Substitutions in a nanobody against ribonuclease P protein component

Target, ribonuclease P protein component: MLKLKTKSEFLKVYNQGEKHFGYFQLIYFKKNNLNENRLGVVASKKTGNAVCRNKLKRLFRENFRKQDENLKQGYDIVFIAKKNAGEQFKTLSLSMIEKDSVKIFKRAKMFL

Starting nanobody (VHH), numbered sequentially along the chain: QVQLQESGGGLVQPGGSLRLSCAASGFTSSNGQMSWVRQAPGEGREWVSVIFVDFDLEYYVDSVKGRFTIARDNVKNTLYLLMDSLKSDDTAVYYCAKDKNEYSPKASYYWGQGTQVTVSS

Here is the predicted structure of the unmutated complex.
């Protein structure tokens, strides 16, 4: 699983990519020059404490790992936790994140 | 109707500091991004820093790591760029930018007129 490495790579995604809102998350998509997708996961301090942020990032990575084979390849994909996800993090499950992201992937036409 | 006006640029010696300001008016506070973008002579625009107001997330280009700080004063509706340890490579016109519509998939921006920063001995 490839990951975004630098702040400059994140900046390019935010400025040149497309964003789509779900209930728990915001996802950016930007075409890259590779044959694979690259992952970024983001949860700010406003989202919650370290326990909350680490759980949300883990759920985003797990969701990406499950869905990547069904997605178009050659994109930088950044998941950003919304405040809603932090407020509900104790009961938030992978299936809830997955369901939320599937709506986004459909809207963005990211499924194969 | 949306207006962005930068100020605070000038001539400074290497190692010096400046604070850029961007006074913003004519729009409702939003979840969109605000940015500092610079353009050196003969070069394209480079995104220096972005703040996502609703997420309290800040990003910086690698070349300004640890030297620049983006900040927003919500009361004055003003965006700042605090620049420390300035280098000659930081010489550029610095622009303030605001996302026109935070809900649009593709970003588009309102731009200020820019303020010149020159770092020279």
């Amino acid at each position: 699983m490839l990951k975004l490495k630098t702040k400059s790579e994140f900046l390019k995604v935010y400025n040149q990519g497309e964003k789509h809102f779900g209930y728990f998350q915001l996802i950016y998509f930007k075409k890259n020059n590779l044959n694979e997708n690259r992952l970024g996961v983001v949860a700010s301090k406003k989202t919650g404490n370290a326990v909350c942020r680490n759980k949300l990032k883990r759920l985003f990575r797990e969701n990406f790992r499950k869905q990547d084979e069904n997605l178009k390849q050659g994109y930088d994909i950044v998941f950003i936790a919304k405040k809603n996800a932090g407020e509900q993090f104790k009961t938030l499950s992978l299936s809830m994140i997955e369901k939320d992201s599937v709506k986004i992937f459909k809207r963005a036409k990211m499924f194969l | 109707q949306v207006q962005l006006q930068e100020s605070g640029g000038g001539l400074v010696q290497p190692g010096g500091s400046l604070r850029l300001s961007c006074a913003a008016s004519g729009f409702t506070s939003s979840n969109g991004q605000m940015s500092w973008v610079r353009q050196a002579p003969g070069e394209g625009r480079e995104w220096v820093s972005v703040i996502f107001v609703d997420f309290d997330l800040e990003y910086y280009v690698d070349s300004v790591k640890g030297r620049f700080t983006i900040a927003r004063d919500n009361v004055k509706n003003t965006l700042y760029l605090l620049m420390d340890s300035l280098k000659s490579d930081d010489t550029a016109v610095y622009y303030c930018a605001k996302d026109k519509n935070e809900y649009s998939p593709k970003a588009s921006y309102y731009w200020g007129q820019g303020t010149q920063v020159t770092v020279s001995s």

All structures and binding outcomes here are computed predictions, and none comes from an assay.

Mutant 1. The CDR1 substitution p.Gln33Leu leaves the predicted hold on the target tighter than that of the starting design, the first reference. Gln33 hydrogen-bonds to target Asn15, whereas leucine gives up that bond and grazes target Tyr14 and Tyr28. Binder Phe52 also gains contact with target Ile80. A nonpolar side chain may suit these aromatic surroundings better than an amide. This mutant becomes the reference.

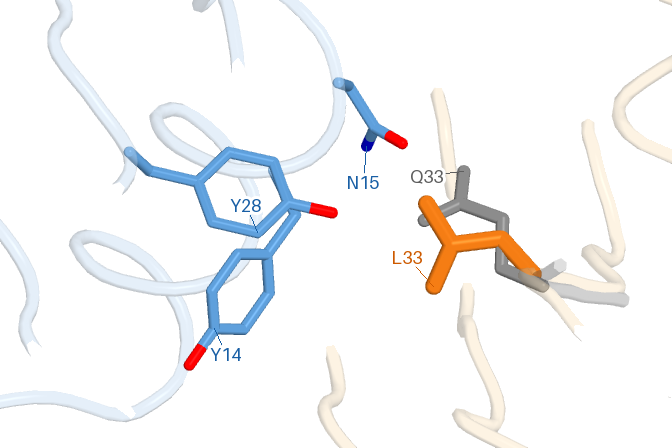
Close-up of p.Gln33Leu, with the old side chain gray, the new one orange, and target Tyr14, Asn15 and Tyr28 blue. Each close-up shows one of several predicted models, with close polar atoms joined by dashes; the text counts only contacts that most of the models share.

Mutant 2. For p.Phe52Trp with p.Ala107Tyr, the direction of predicted binding is steeply downward. In CDR2, Phe52 lies against target Tyr14, Tyr28 and Ile80, while tryptophan meets Leu26 and Tyr28. In CDR3, Ala107 only skims target Lys19, while tyrosine reaches Asn15 and Gln16 and bonds to the Asn15 backbone. Either larger ring could displace its neighbours, but their effects cannot be separated. The reference stays.

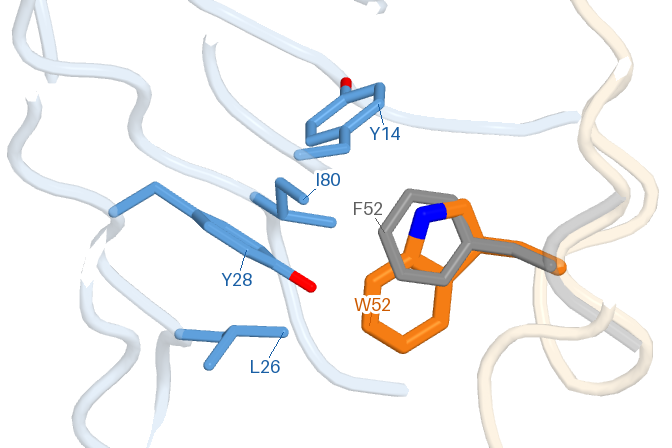
The p.Phe52Trp site with target Tyr14, Leu26, Tyr28 and Ile80.

Mutant 3. The complex bearing p.Asp99Glu and p.Ser104Ala, both in CDR3, is predicted to be tighter than the reference. Position 99 keeps its salt bridge to target Lys19, and position 104 keeps its backbone hydrogen bond to the same residue. Binder Lys106 trades a salt bridge with target Glu18 for a bond to the Gln16 backbone. The longer acid may reach Lys19 more comfortably, though the alanine could equally be responsible. Both substitutions carry forward.

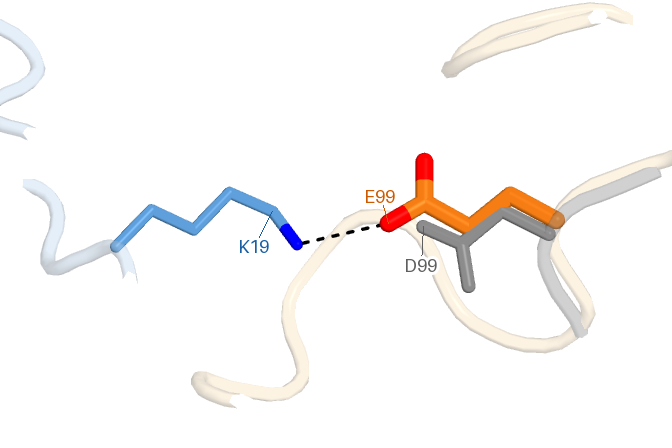
The p.Asp99Glu site with target Lys19.

Mutant 4. I'd call p.Leu57Ile with p.Pro105Leu a heavy loser for predicted binding. Position 57 in CDR2 still touches target Ser44, and position 105 in CDR3 still rests on His20 and pairs its backbone with Lys19. However, the backbone bonds from binder Glu58 to target Lys7 and from binder Ala104 to target Lys19 disappear. Isoleucine's branching near the main chain or the loss of proline's rigidity may distort the loops. Neither is kept.

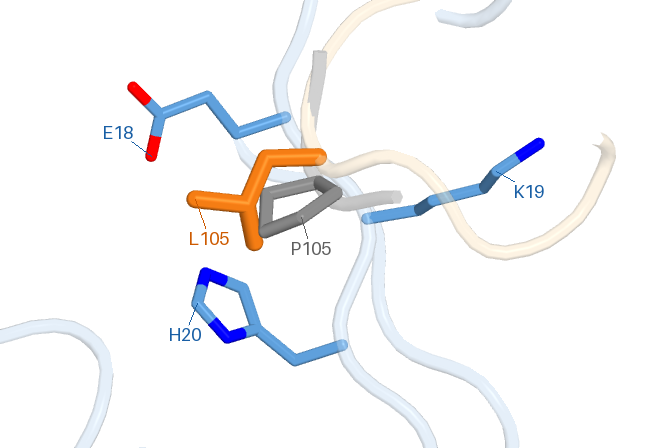
The p.Pro105Leu site with target Glu18, Lys19 and His20.

Mutant 5. The substitution p.Leu33Trp leaves the modelled hold looser than the reference. Tryptophan keeps leucine's contact with target Tyr14 and adds a hydrogen bond to Tyr28, but binder Phe52 loses its packing against target Tyr14, Tyr28 and Ile80. Positions 33 and 52 appear to share limited space, so bulk at one costs the other. Leu33 stays.

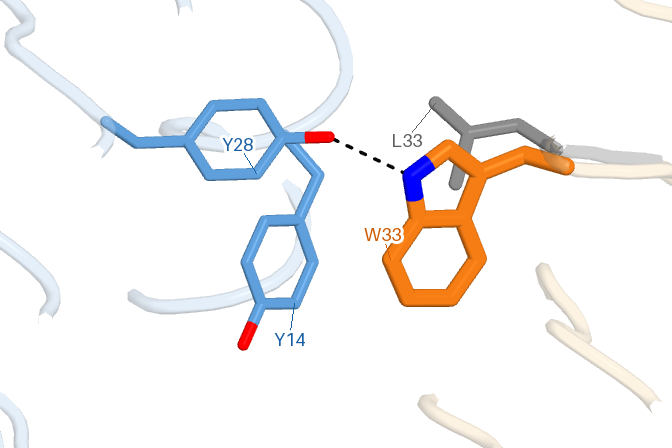
The p.Leu33Trp site with target Tyr14 and Tyr28.

Mutant 6. For p.Tyr59Trp in CDR2, predicted binding moves downward. Tyr59 nestles against Lys7, Phe10, Leu11 and Tyr14 on a target helix and hydrogen-bonds to Tyr14. Tryptophan also makes that bond, but exchanges Leu11 for Val42. The backbone bonds from binder Glu58 and Tyr60 to target Lys7 and Ser8 are lost, suggesting that the larger ring shifts this stretch of the binder. The reference is unchanged.

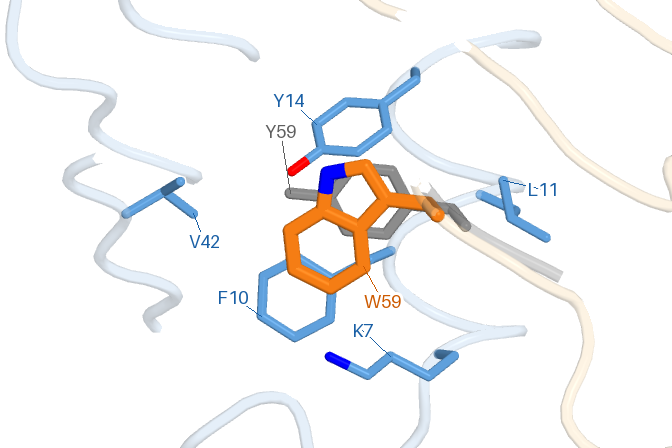
The p.Tyr59Trp site with target Lys7, Phe10, Leu11, Tyr14 and Val42.

Mutant 7. The complex bearing p.Asn101Tyr is predicted to be about as tight as the reference. Asparagine and tyrosine alike make only glancing contact with target Lys19, so the added ring seems to find little to bury itself against at this CDR3 position. Asn101 is retained.

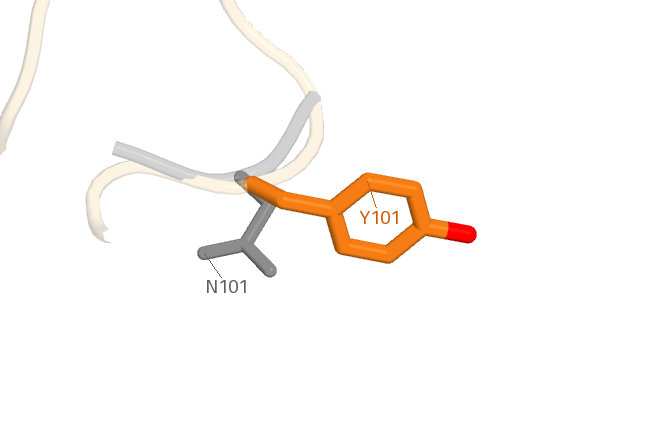
The p.Asn101Tyr site, with no target residue near enough to draw.

Mutant 8. I'd call p.Asp54Glu with p.Tyr59Val a loser for computed binding. Either acid at CDR2 position 54 merely brushes target Lys46. Val59 keeps contact with target Lys7, Leu11 and Tyr14, but loses Phe10 and the hydrogen bond to Tyr14, and the flanking backbone bonds go too. The contacts point toward valine being too short, although the pairing prevents firm attribution. Both are dropped.

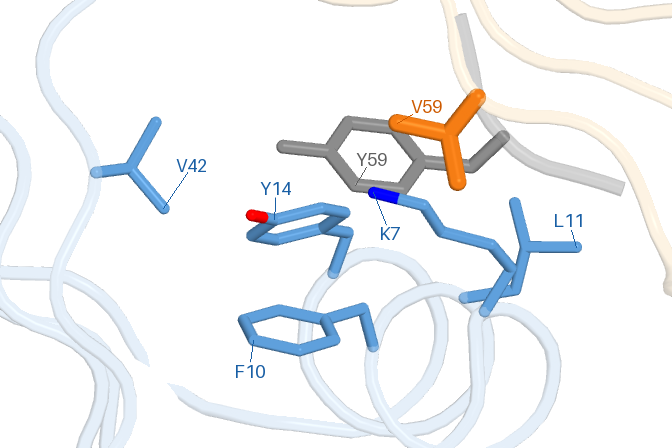
The p.Tyr59Val site with target Lys7, Phe10, Leu11, Tyr14 and Val42.

Mutant 9. The substitution p.Tyr59Phe leaves the predicted hold looser than the reference. Phenylalanine preserves the packing along the target helix and adds Val42, but without a hydroxyl it cannot hydrogen-bond to Tyr14. Binder Leu33 also slips off target Tyr14, and binder Phe55 off Ile80. Since only the hydroxyl is removed, it probably helps to seat this region. Tyr59 stays.

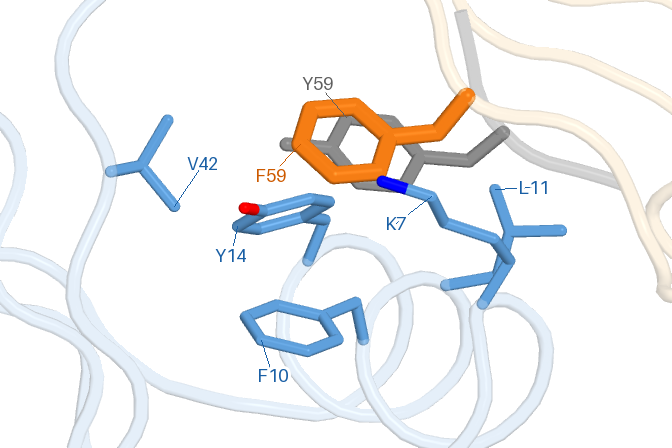
The p.Tyr59Phe site with target Lys7, Phe10, Leu11, Tyr14 and Val42.

Mutant 10. For p.Tyr59Asn, the direction of modelled binding is downward. Asparagine still touches target Tyr14, but no longer bonds to it or reaches Lys7, Phe10 and Leu11. A small polar group apparently cannot replace a ring that spans the face of the helix. The substitution is discarded.

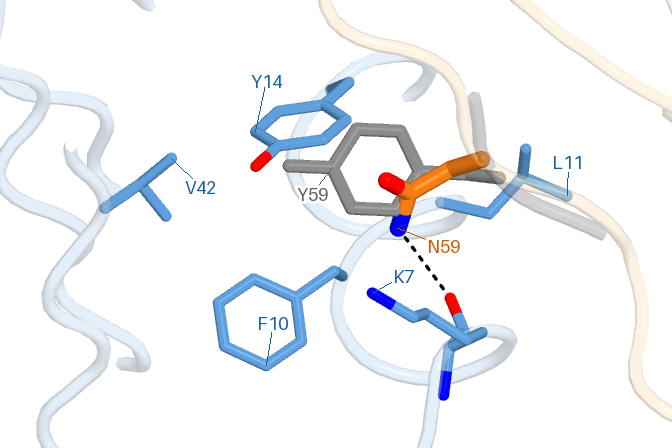
The p.Tyr59Asn site with target Lys7, Phe10, Leu11, Tyr14 and Val42.

Mutant 11. The complex bearing p.Phe55Tyr and p.Glu102Pro is expected to differ little in tightness from the reference. In CDR2, Tyr55 loses contact with target Leu26 but keeps Ile80 and the backbone bond to Ser44. In CDR3, Pro102 preserves the backbone bond to target Lys19. Main-chain bonds can survive a change of side chain, which may explain the tolerance. Neither substitution is adopted.

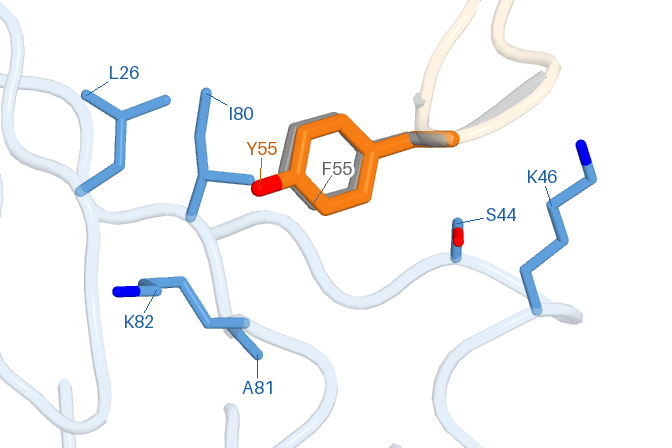
The p.Phe55Tyr site with target Leu26, Ser44, Lys46, Ile80, Ala81 and Lys82.

Mutant 12. I'd call p.Lys106Arg neutral for predicted binding. At this CDR3 position, both residues lie against target Glu18 and hydrogen-bond to the Gln16 backbone. One long, positively charged side chain seems to serve as well as the other. The reference keeps Lys106.

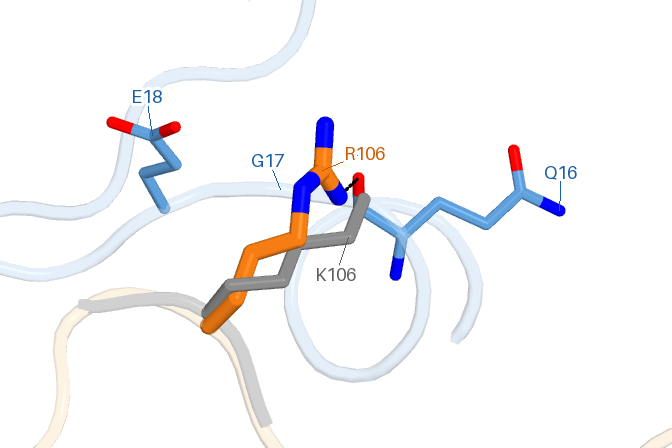
The p.Lys106Arg site with target Gln16, Gly17 and Glu18.

Mutant 13. The substitution p.Leu57Trp leaves the computed hold far looser than the reference. Tryptophan adds target Val42 to leucine's contact with Ser44. Further along the binder, however, Glu58 and Tyr60 lose their backbone bonds to target Lys7 and Ser8, and Asp62 comes away from Ser8. The bulky indole may act as a wedge that lifts this segment. Leu57 stays.

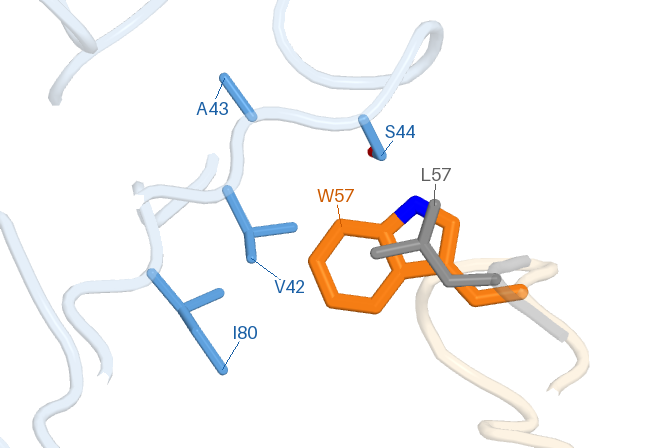
The p.Leu57Trp site with target Val42, Ala43, Ser44 and Ile80.

Mutant 14. For p.Phe52Leu, predicted binding moves upward. Phenylalanine contacts target Tyr14, Leu26, Tyr28 and Ile80, and leucine keeps only Tyr14, while binder Leu57 gains target Val42. The contacts alone do not explain the improvement. One possibility is that a smaller hydrophobic residue relieves crowding and lets CDR2 settle. This mutant becomes the reference.

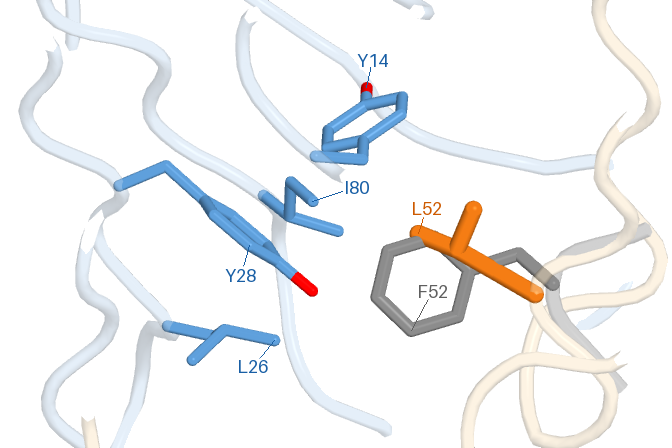
The p.Phe52Leu site with target Tyr14, Leu26, Tyr28 and Ile80.

Mutant 15. The complex bearing p.Tyr59Arg and p.Pro105Gly is predicted to be much looser than the reference. Arginine covers the same helix residues as tyrosine but lacks the bond to target Tyr14, and the flanking backbone bonds vanish. Glycine keeps the backbone pairing with target Lys19 but loses His20. Positive charge beside target Lys7 and a floppier CDR3 could each contribute. Neither substitution carries forward.

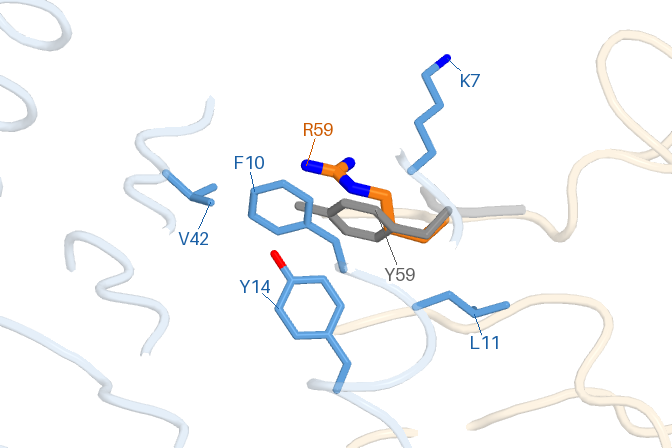
The p.Tyr59Arg site with target Lys7, Phe10, Leu11, Tyr14 and Val42.

Mutant 16. I'd call p.Tyr59Glu a loser for modelled binding. Glutamate still meets target Phe10, Leu11 and Tyr14, but loses the Tyr14 hydrogen bond and the Lys7 contact, forming no salt bridge with that lysine. Placing a carboxylate on a largely nonpolar surface probably carries a desolvation cost. The reference stands.

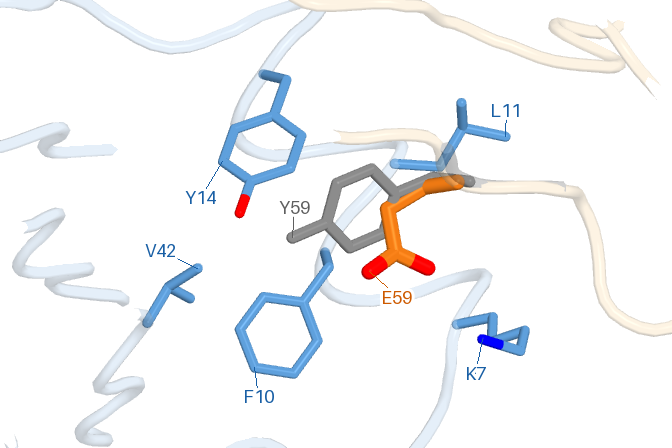
The p.Tyr59Glu site with target Lys7, Phe10, Leu11, Tyr14 and Val42.

Mutant 17. Together, p.Leu52His and p.Leu57Phe leave the predicted hold far looser than the reference. Leu52 rests on target Tyr14, whereas histidine finds no lasting partner. Position 57 moves from target Val42 and Ser44 to Tyr14 and Ile80, and the backbone bonds to target Lys7 and Ser8 break. This resembles the effect of tryptophan at 57, though the more polar residue at 52 may share the blame. Both leucines stay.

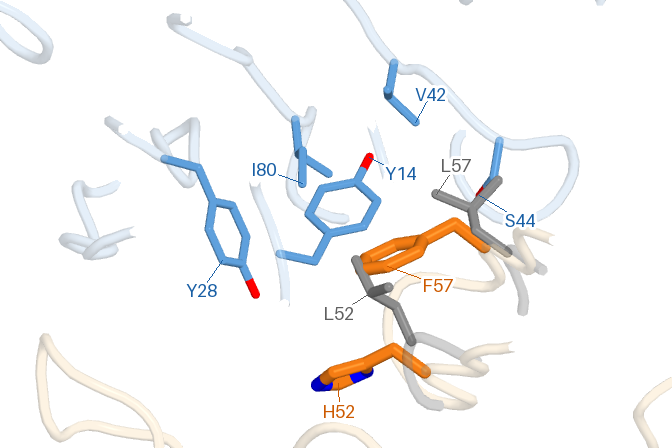
The p.Leu57Phe and p.Leu52His sites with target Tyr14, Tyr28, Val42, Ser44 and Ile80.

Mutant 18. For p.Lys106Arg, now on the Leu52 background, predicted binding shows no real movement. Here lysine only leans on target Glu18, while arginine adds a salt bridge to it and a hydrogen bond to the Gln16 backbone. Such polar bonds compete with water, which may cancel their benefit. Lys106 is retained.

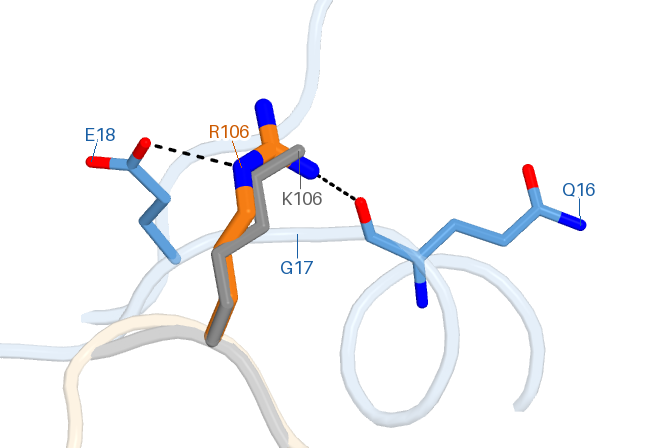
The p.Lys106Arg site with target Gln16, Gly17 and Glu18.

Mutant 19. The complex bearing p.Glu58Met in CDR2 is computed to be about as tight as the reference. The backbone bond to target Lys7 gives way to a faint contact. Many of the poorer mutants also lose this bond, so its loss alone is unlikely to explain their outcomes. Glu58 stays.

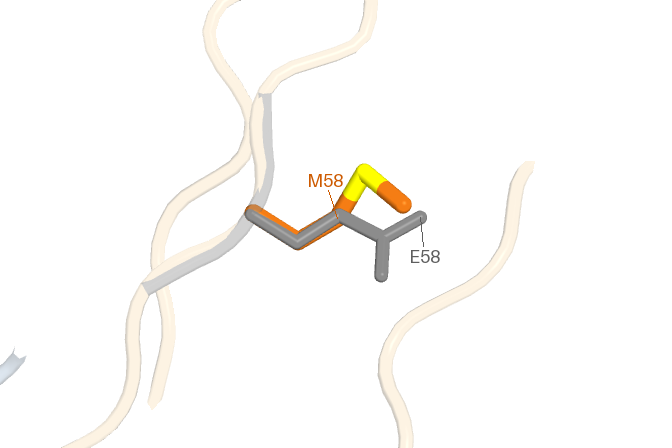
The p.Glu58Met site, with no target residue near enough to draw.

The best design is mutant 14, which carries p.Gln33Leu, p.Phe52Leu, p.Asp99Glu and p.Ser104Ala. It is predicted to bind far better than the starting nanobody, and its interface is modelled with confidence.

Final sequence: QVQLQESGGGLVQPGGSLRLSCAASGFTSSNGLMSWVRQAPGEGREWVSVILVDFDLEYYVDSVKGRFTIARDNVKNTLYLLMDSLKSDDTAVYYCAKEKNEYAPKASYYWGQGTQVTVSS

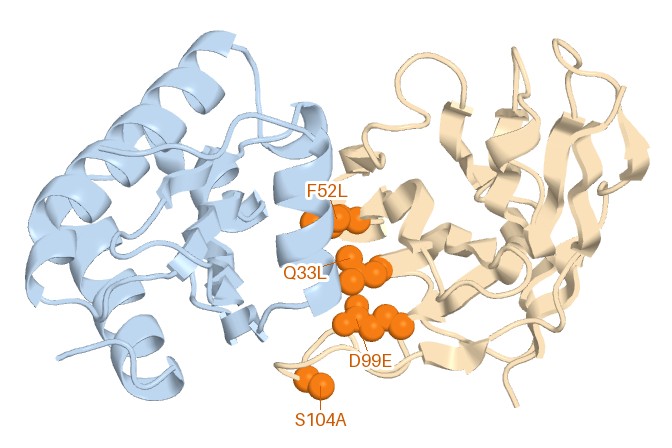
The whole final complex, with the target pale blue, the binder pale orange and the side chains that differ from the start shown as orange spheres.

Against this target, the predictions favor tyrosine at binder position 59. Its ring covers target Lys7, Phe10, Leu11 and Tyr14 while its hydroxyl bonds to Tyr14, and every mutant that replaces it fares worse. Nearby they favor medium-sized aliphatic side chains: leucines at 33 and 52 against target Tyr14, and leucine at 57 against Val42 and Ser44. An aromatic residue at 55 covers target Ile80, with tyrosine apparently tolerated in place of phenylalanine.

In CDR3, the predictions favor backbone bonds from positions 102, 104 and 105 to target Lys19, with Pro105 against target His20 and Tyr103 against Phe21. Glu99, which forms a salt bridge with Lys19, is favored together with Ala104. Lysine and arginine serve equally at 106, and the substitutions tried at 58 and 101 make little difference.

The predictions argue against tryptophan at 33, 57 or 59. They also suggest avoiding tryptophan or histidine at 52, isoleucine or phenylalanine at 57, and replacement of Pro105, although that evidence comes only from paired substitutions. Overall, they favor side chains that fit without displacing their neighbours over those that simply add contacts.